The binder covers a patch of a bacterial N-acetyltransferase made mainly of β-strands and neighbouring loops, where charged and polar side chains lie beside aromatic and aliphatic ones.

Target sequence: MSSDEITITNNPEKGRYETTVDGKLALLEYRDAGGQRYYTHTEVPPALEGRGIGSRLACAALDEAQAQQLSIVPLCPFVRSYIDRHPEYKPLVKF

Starting binder sequence: DNPEAEEAARRLVLFLSILLKEHPERGGRAMIRVLREIAREDPEYRDLAEYTIRLVRRFVRTGEKRDFYMASRYLYAIMRGRAQR

In silico complex, binder last:
Amino acid sequence: MSSDEITITNNPEKGRYETTVDGKLALLEYRDAGGQRYYTHTEVPPALEGRGIGSRLACAALDEAQAQQLSIVPLCPFVRSYIDRHPEYKPLVKF
Amino acid sequence: DNPEAEEAARRLVLFLSILLKEHPERGGRAMIRVLREIAREDPEYRDLAEYTIRLVRRFVRTGEKRDFYMASRYLYAIMRGRAQR
Repeated sequence: MSSDEITITNNPEKGRYETTVDGKLALLEYRDAGGQRYYTHTEVPPALEGRGIGSRLACAALDEAQAQQLSIVPLCPFVRSYIDRHPEYKPLVKF
Repeated sequence: DNPEAEEAARRLVLFLSILLKEHPERGGRAMIRVLREIAREDPEYRDLAEYTIRLVRRFVRTGEKRDFYMASRYLYAIMRGRAQR
């Protein structure tokens, strides 16, 4: 039995990375504008807090941005803090 | 990089944010007017500008401080991103 049942997908129609855990949606929203990807909002339901789901969302989003060499703007405080702790993503940051 | 445009954006956002905080209805109309003009003139920023308008409206309706800070931050980011093109 795998303990890792979390699958994070990019839903470009809704502009968000998302996962459903225990029937509850956690997400990291983004909007593309002016050639940059703006990470705007991170939401993890309170029942899912403390399980690292927000960090998994940020990791998935930023790994994809790095792989695609996207220019990014971390408006969301959670993503900004994540980048502070993981400086390998800093070269992607526009501002 | 245009430092004069960035300084102008900073001053405008500060003014609009103070107005929004002190006079939510008047400040909301003023900030939305700027955002609507951006959405009309600049299709690349239309979706982000419209998203920001919704935050301003929610702040005016509810007084939620998170919406105030997010709206101010997003407006500044929009203006800065546009100035750097």

The binder, an 85-residue miniprotein, meets this surface with two helices. Helix 3 lies over the target's Glu29, Arg31, Ala33, Gly34, Gln36 and Tyr38, and helix 4 over its Thr40, Leu75, Lys94 and Phe95. All structures and effects described here come from computation, not from experiment. Each variant is compared with the parent sequence, the best design at that point, and replacements are always made in the binder.

## Variant 1: Asp47Gly

Asp47Gly makes predicted binding much weaker. Asp47, in helix 3, only grazes the target's Arg31, yet with glycine no reliable complex is modelled. So marginal a contact hardly explains the result. Glycine may destabilise the helix, and it also removes a negative charge near the arginine.

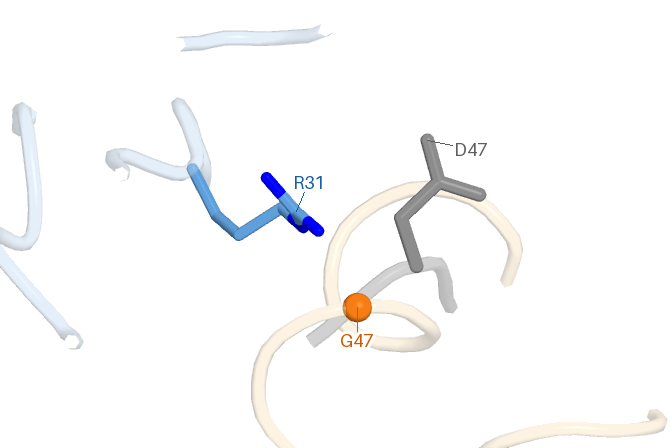
Asp47Gly beside the target's Arg31, with the old side chain in gray, the new one in orange and target residues in blue. These views use one predicted model apiece and draw its polar contacts as dashes; the description keeps to bonds found in a majority of the models.

## Variant 2: Arg80Gln

With Arg80Gln, predicted affinity is essentially unchanged. Glutamine rests against the target's Phe95 as arginine does, so this helix 4 contact seems not to need a positive charge. Elsewhere, gains and losses may cancel: the binder's Asp47 forms a salt bridge with the target's Arg31, for example, while its Tyr51 loses hold of Glu29 and Arg31. The parent sequence stays.

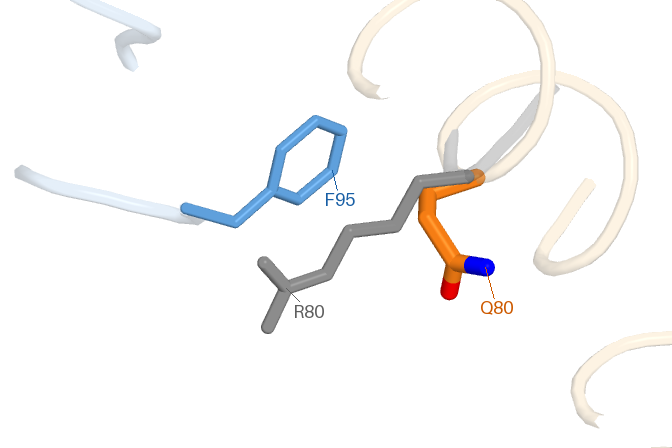
Arg80Gln beside the target's Phe95.

## Variant 3: Ala77Ser

Ala77Ser leaves predicted affinity about where it was. The alanine in helix 4 sits against the target's Leu75, whereas the more polar serine finds no lasting partner and the binder docks differently. The new arrangement offers no advantage, and alanine is kept.

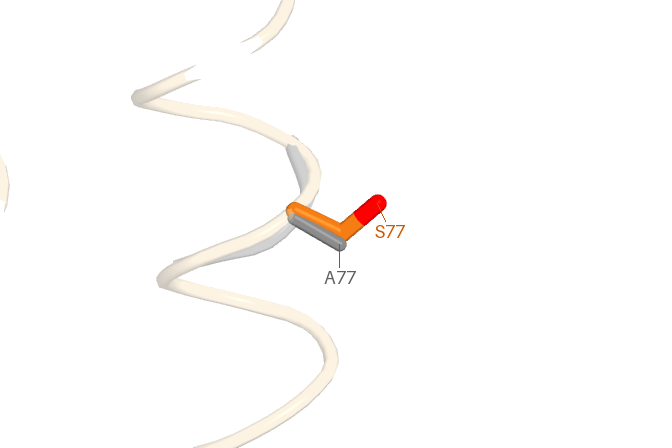
Ala77Ser, with the old binder laid onto the new pose and no target residue near enough to draw.

## Variant 4: Glu44Arg

Predicted affinity falls sharply with Glu44Arg. The glutamate in helix 3 lies against the target's loop residue Gly34, but with arginine the binder has no dependable placement. Reversed charge or added length could be responsible, although a contact with glycine does not itself reveal a charge preference.

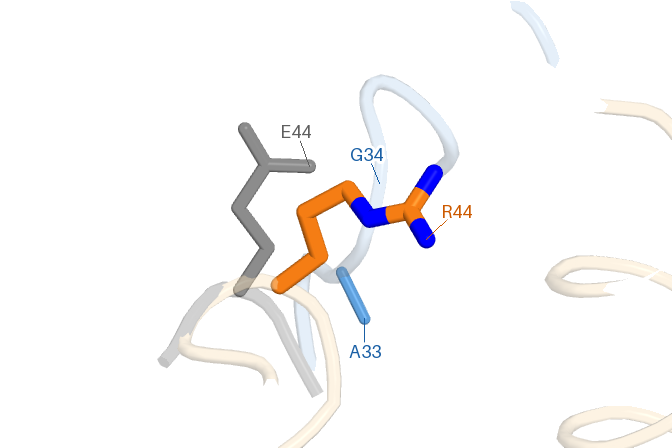
Glu44Arg laid onto the earlier pose, near the target's Ala33 and Gly34.

## Variant 5: Tyr74Phe

Tyr74Phe brings a large decrease in predicted affinity. Tyr74, in helix 4, touches the target's Thr40 and Leu75 and hydrogen-bonds to the Thr40 backbone. Phenylalanine keeps the ring without the hydroxyl, and no convincing complex emerges. One possibility is that a large, flat ring suits this spot only when a hydroxyl anchors it.

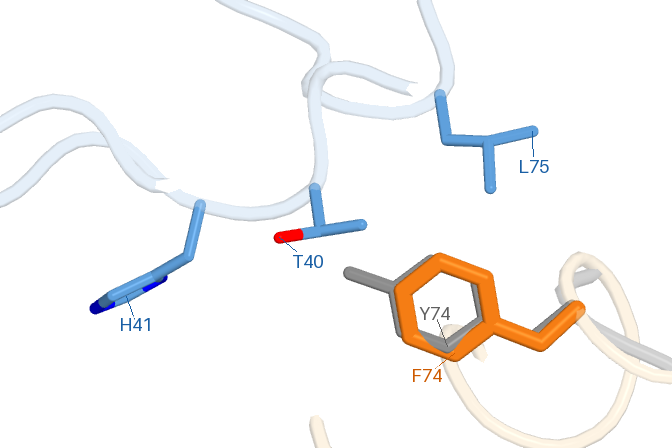
Tyr74Phe laid onto the earlier pose, near the target's Thr40, His41 and Leu75.

## Variant 6: Met70Arg

With Met70Arg, predicted binding is much stronger. The methionine in helix 4 just brushes the target's Thr40, whereas arginine lies against its His41. A long side chain with a polar, charged tip plausibly suits this area, which also includes the acidic Glu29. The binder's Arg73 is also no longer close to the like-charged Arg80 of the target. This variant becomes the parent sequence.

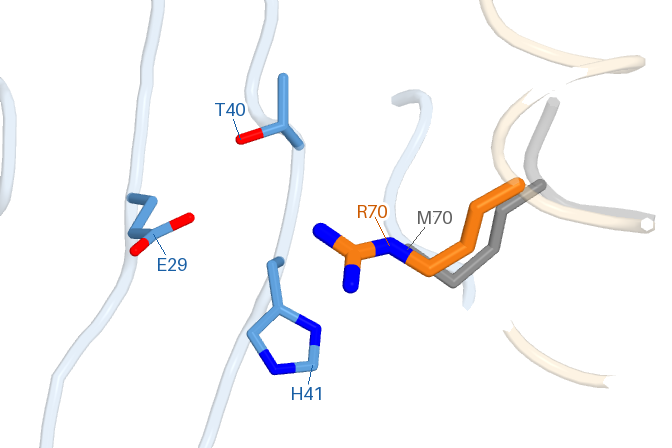
Met70Arg with the target's Glu29, Thr40 and His41.

## Variant 7: Glu44Lys/Arg80Glu

Predicted affinity decreases greatly with Glu44Lys/Arg80Glu. The binder shifts, and the contacts of position 44 with the target's Gly34 and of position 80 with its Phe95 both disappear. The result echoes that of Glu44Arg, but either charge reversal could be the cause.

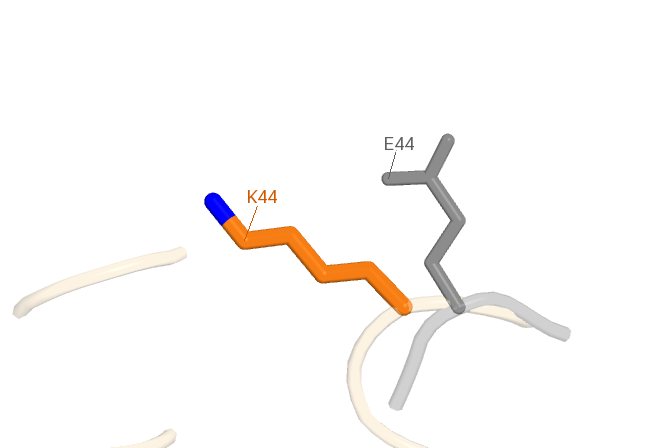
Glu44Lys, with the old binder laid onto the new pose and no target residue near enough to draw.

## Variant 8: Asp1Ser/Arg66Ser

Predicted affinity rises with Asp1Ser/Arg66Ser. Neither position 1, at the amino terminus, nor position 66, in helix 4, touches the target consistently before or after. The contacts therefore do not explain the gain, and neither serine can be credited alone. Both enter the parent sequence.

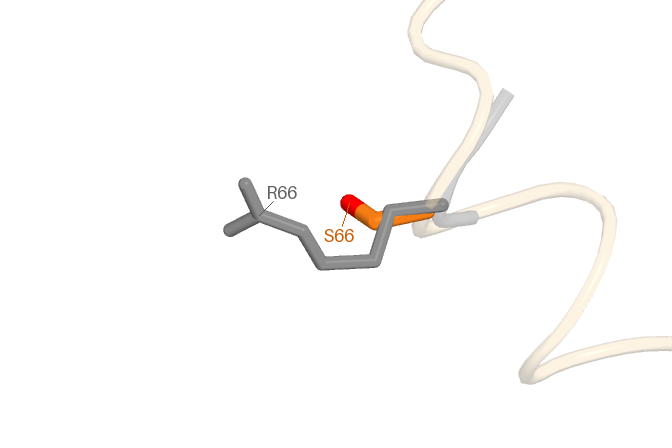
Arg66Ser, with no target residue near enough to draw.

## Variant 9: Phe59Tyr

Phe59Tyr makes no appreciable difference to predicted binding. Neither ring engages the target from this helix 3 position, so the added hydroxyl has no partner there. A backbone hydrogen bond between the binder's Glu44 and the target's Gly34 is lost without evident cost. Phenylalanine stays.

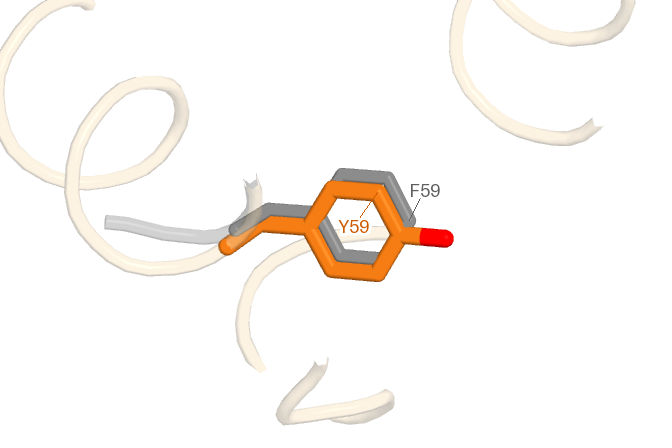
Phe59Tyr, with no target residue near enough to draw.

## Variant 10: Arg80Ile

With Arg80Ile, predicted binding is weaker. Isoleucine does not maintain the arginine's contact with the target's Phe95, and the binder settles differently. Since glutamine was tolerated, reach and flexibility may matter more here than hydrophobicity, and a short, β-branched side chain offers little of either.

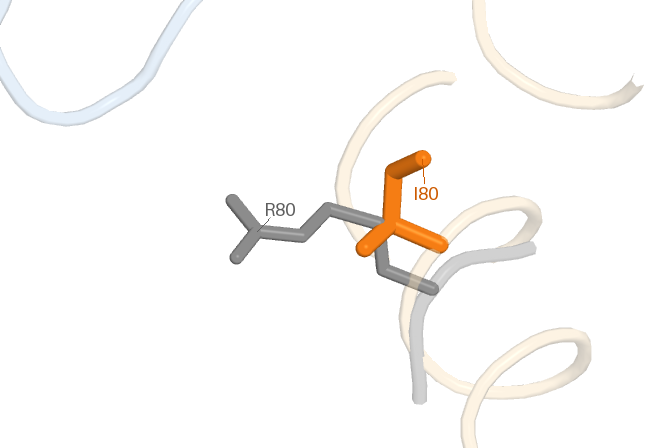
Arg80Ile, with the old binder laid onto the new pose and no target residue near enough to draw.

## Variant 11: Arg80His/Arg85Thr

Arg80His/Arg85Thr causes a steep fall in predicted affinity. Histidine still touches the target's Phe95, and the binder's terminal position 85 has no stable contact as either residue. The binder's Arg73 does come away from the target's Pro77, but this explains little of so large an effect, which cannot be assigned to one replacement.

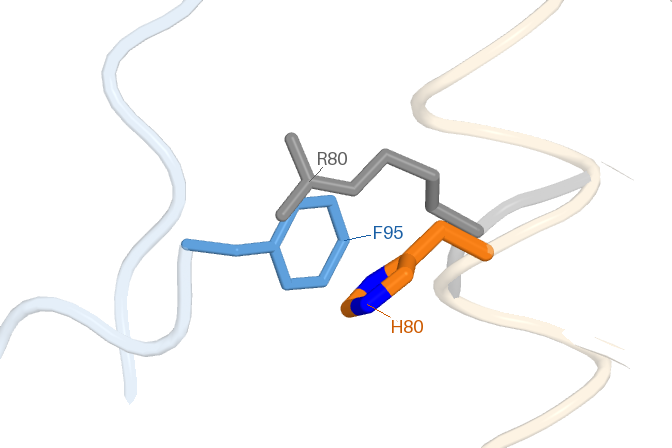
Arg80His beside the target's Phe95.

## Variant 12: Arg73Lys

Predicted affinity holds steady with Arg73Lys. In helix 4, both side chains hydrogen-bond to the backbone of the target's Leu75, while the packing moves from its Pro77 to Leu75 itself. The binder's Tyr51 also gains contact with the target's Thr40. Either long, basic donor appears to serve, and the parent sequence keeps arginine.

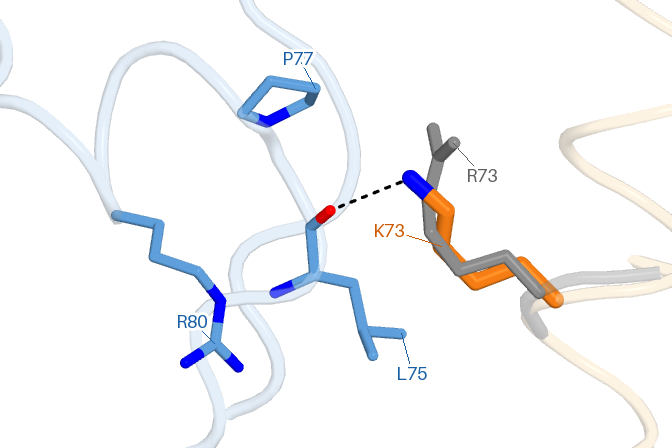
Arg73Lys with the target's Leu75, Pro77 and Arg80.

## Variant 13: Tyr51Leu/Arg73His

Predicted affinity decreases with Tyr51Leu/Arg73His. Tyr51, in helix 3, hydrogen-bonds to the target's Glu29 and lies against its Arg31, and leucine does neither. His73 still touches the target's Pro77 but lacks the bond to the Leu75 backbone. The binder is repositioned, and lost polar anchoring on either helix may contribute.

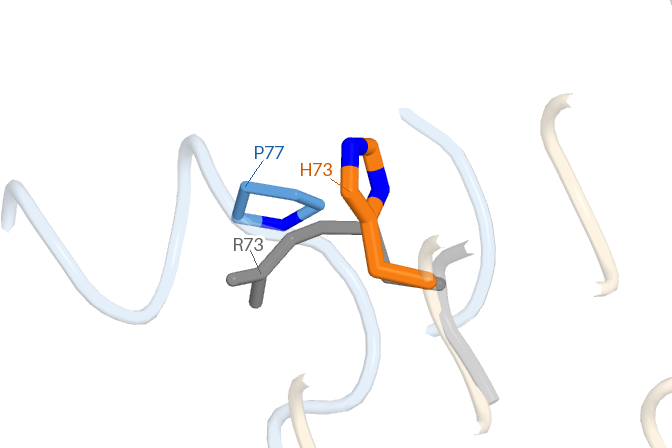
Arg73His near the target's Pro77, with the old binder laid onto the new pose.

## Variant 14: Glu44Gly/Ala77Val

Glu44Gly/Ala77Val leaves predicted binding far weaker. The binder docks differently, losing the packing and backbone hydrogen bond between position 44 and the target's Gly34, as well as the contact between position 77 and its Leu75. Glycine may loosen helix 3 and valine may crowd a close fit, but the two effects cannot be separated.

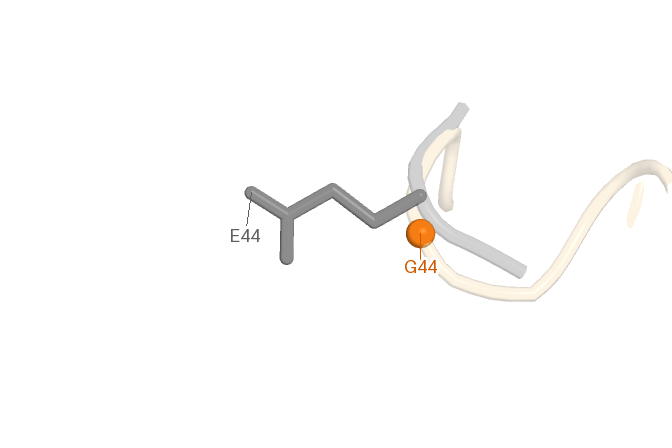
Glu44Gly, with the old binder laid onto the new pose and no target residue near enough to draw.

## Variant 15: Leu48Ile/Ala77Lys

With Leu48Ile/Ala77Lys, predicted affinity falls a long way. Leu48, in helix 3, nestles among the target's Arg31, Ala33 and Tyr38, and Ala77 meets its Leu75. Neither new residue holds a contact in the altered arrangement. Isoleucine branches closer to the backbone, and lysine brings bulk and charge to a nonpolar contact, so either could spoil the fit.

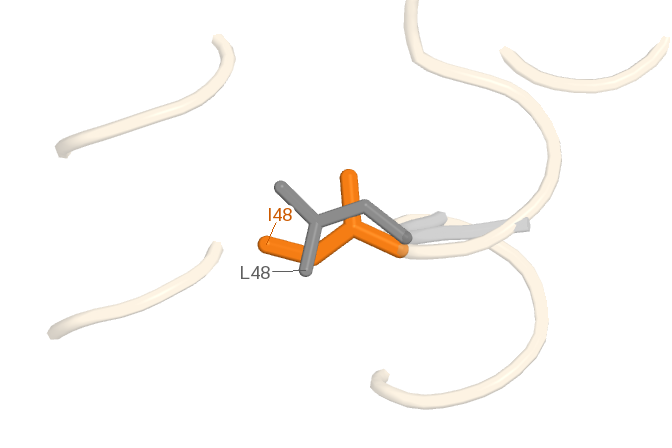
Leu48Ile, with the old binder laid onto the new pose and no target residue near enough to draw.

## Variant 16: Tyr74Ile

Predicted affinity increases with Tyr74Ile. Isoleucine keeps the packing against the target's Thr40 and Leu75 but gives up the backbone hydrogen bond, which is evidently dispensable. The binder's Tyr51 now touches and hydrogen-bonds to Thr40, and its Ala77 reaches the target's Phe95. A compact side chain may let the helices settle closer than phenylalanine could, although that replacement was made in an earlier parent sequence. Ile74 is carried forward.

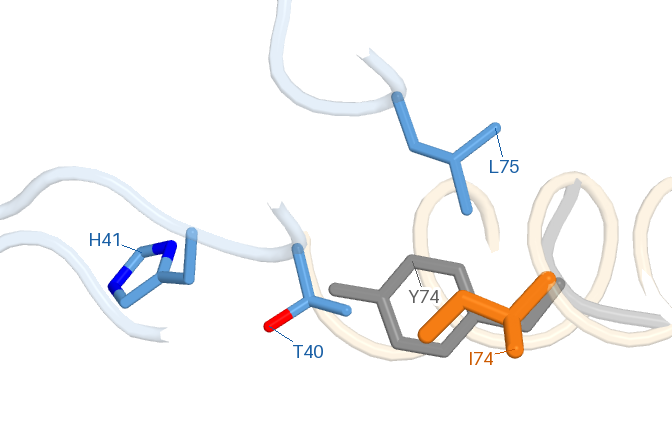
Tyr74Ile with the target's Thr40, His41 and Leu75.

## Variant 17: Glu44Asp

Glu44Asp has little effect on predicted affinity. The glutamate's packing against the target's Gly34 gives way to a backbone-to-backbone hydrogen bond with the same residue. Both acids thus work here, unlike arginine, consistent with a preference for negative charge or modest size. Glutamate remains.

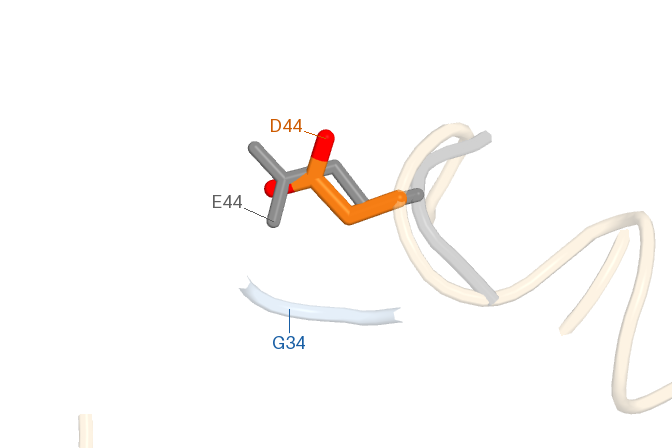
Glu44Asp beside the target's Gly34.

## Variant 18: Gly81Asn

Predicted binding is weaker with Gly81Asn. The glycine in helix 4 only skims the target's Tyr38 and Phe95, whereas asparagine hydrogen-bonds to its Gln36 and Tyr38, and the binder's Tyr76 comes to touch Phe95. However, the binder's Tyr45 loses both its packing and its hydrogen bond with Tyr38. The new side chain seems to displace a more valuable interaction.

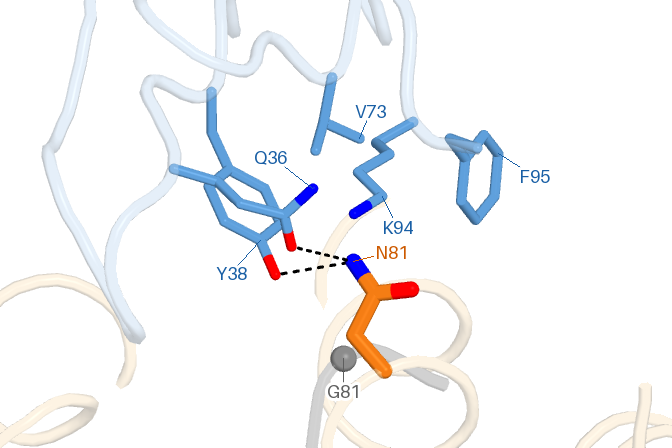
Gly81Asn with the target's Gln36, Tyr38, Val73, Lys94 and Phe95.

## Variant 19: Tyr45Trp/Arg80Val

Tyr45Trp/Arg80Val produces a major decrease in predicted affinity. In the parent sequence, Tyr45 in helix 3 covers the target's Ala33, Gly34 and Tyr38 and hydrogen-bonds to Tyr38, while Arg80 meets its Phe95. The variant yields no trustworthy docking. Tryptophan is bulkier and lacks the hydroxyl, and valine is β-branched like the unfavourable Ile80, so both may contribute.

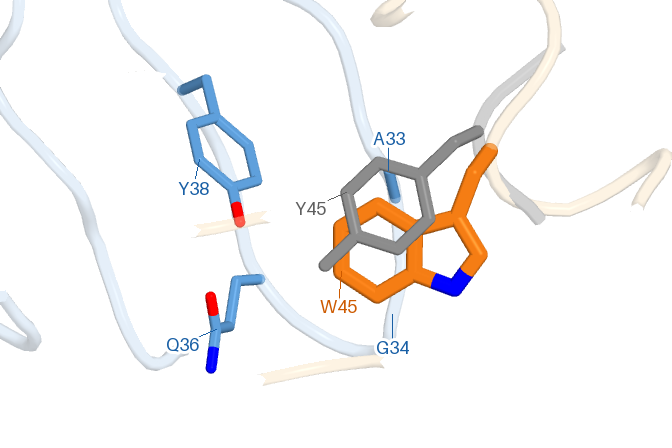
Tyr45Trp laid onto the earlier pose, near the target's Ala33, Gly34, Gln36 and Tyr38.

## What the target asks of a binder

The best design is variant 16, which carries Asp1Ser/Arg66Ser/Met70Arg/Tyr74Ile. Its interface is modelled with confidence, and its predicted binding is much stronger than that of the starting design.

Final binder sequence: SNPEAEEAARRLVLFLSILLKEHPERGGRAMIRVLREIAREDPEYRDLAEYTIRLVRRFVRTGEKSDFYRASRILYAIMRGRAQR

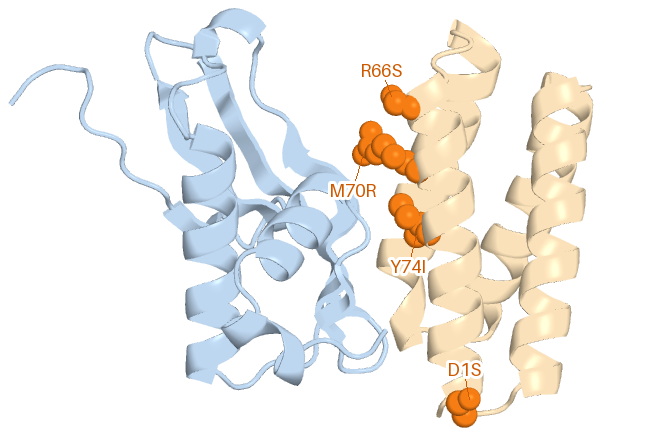
The final complex, with the target in pale blue, the binder in pale orange and side chains that differ from the start as orange spheres.

On helix 3, the predictions favor an acidic residue at position 44 beside the target's Gly34, and the retention of Tyr45 and Leu48 over its Ala33 and Tyr38. The binder's Tyr51 links the target's Glu29, Arg31 and Thr40. These tyrosines and the leucine were replaced only in pairs with other residues, so their individual importance is inferred from their contacts.

On helix 4, the largest predicted gain comes from arginine at position 70, which in the final model lies against the target's His41 and forms a salt bridge with its Glu29. The predictions also favor arginine or lysine at 73 to bond with the target's Leu75 backbone, compact isoleucine at 74 against its Thr40 and Leu75, a small residue at 77, and flexible arginine or glutamine at 80 against its Phe95. The serines at 1 and 66 help as a pair, for reasons the contacts do not show.

The predictions argue against arginine at binder position 44, glycine at 47, phenylalanine at 74 and isoleucine at 80, and less directly against larger residues at 77. They also favor leaving glycine at 81, where added hydrogen bonds come at the expense of the fit between the binder's Tyr45 and the target's Tyr38.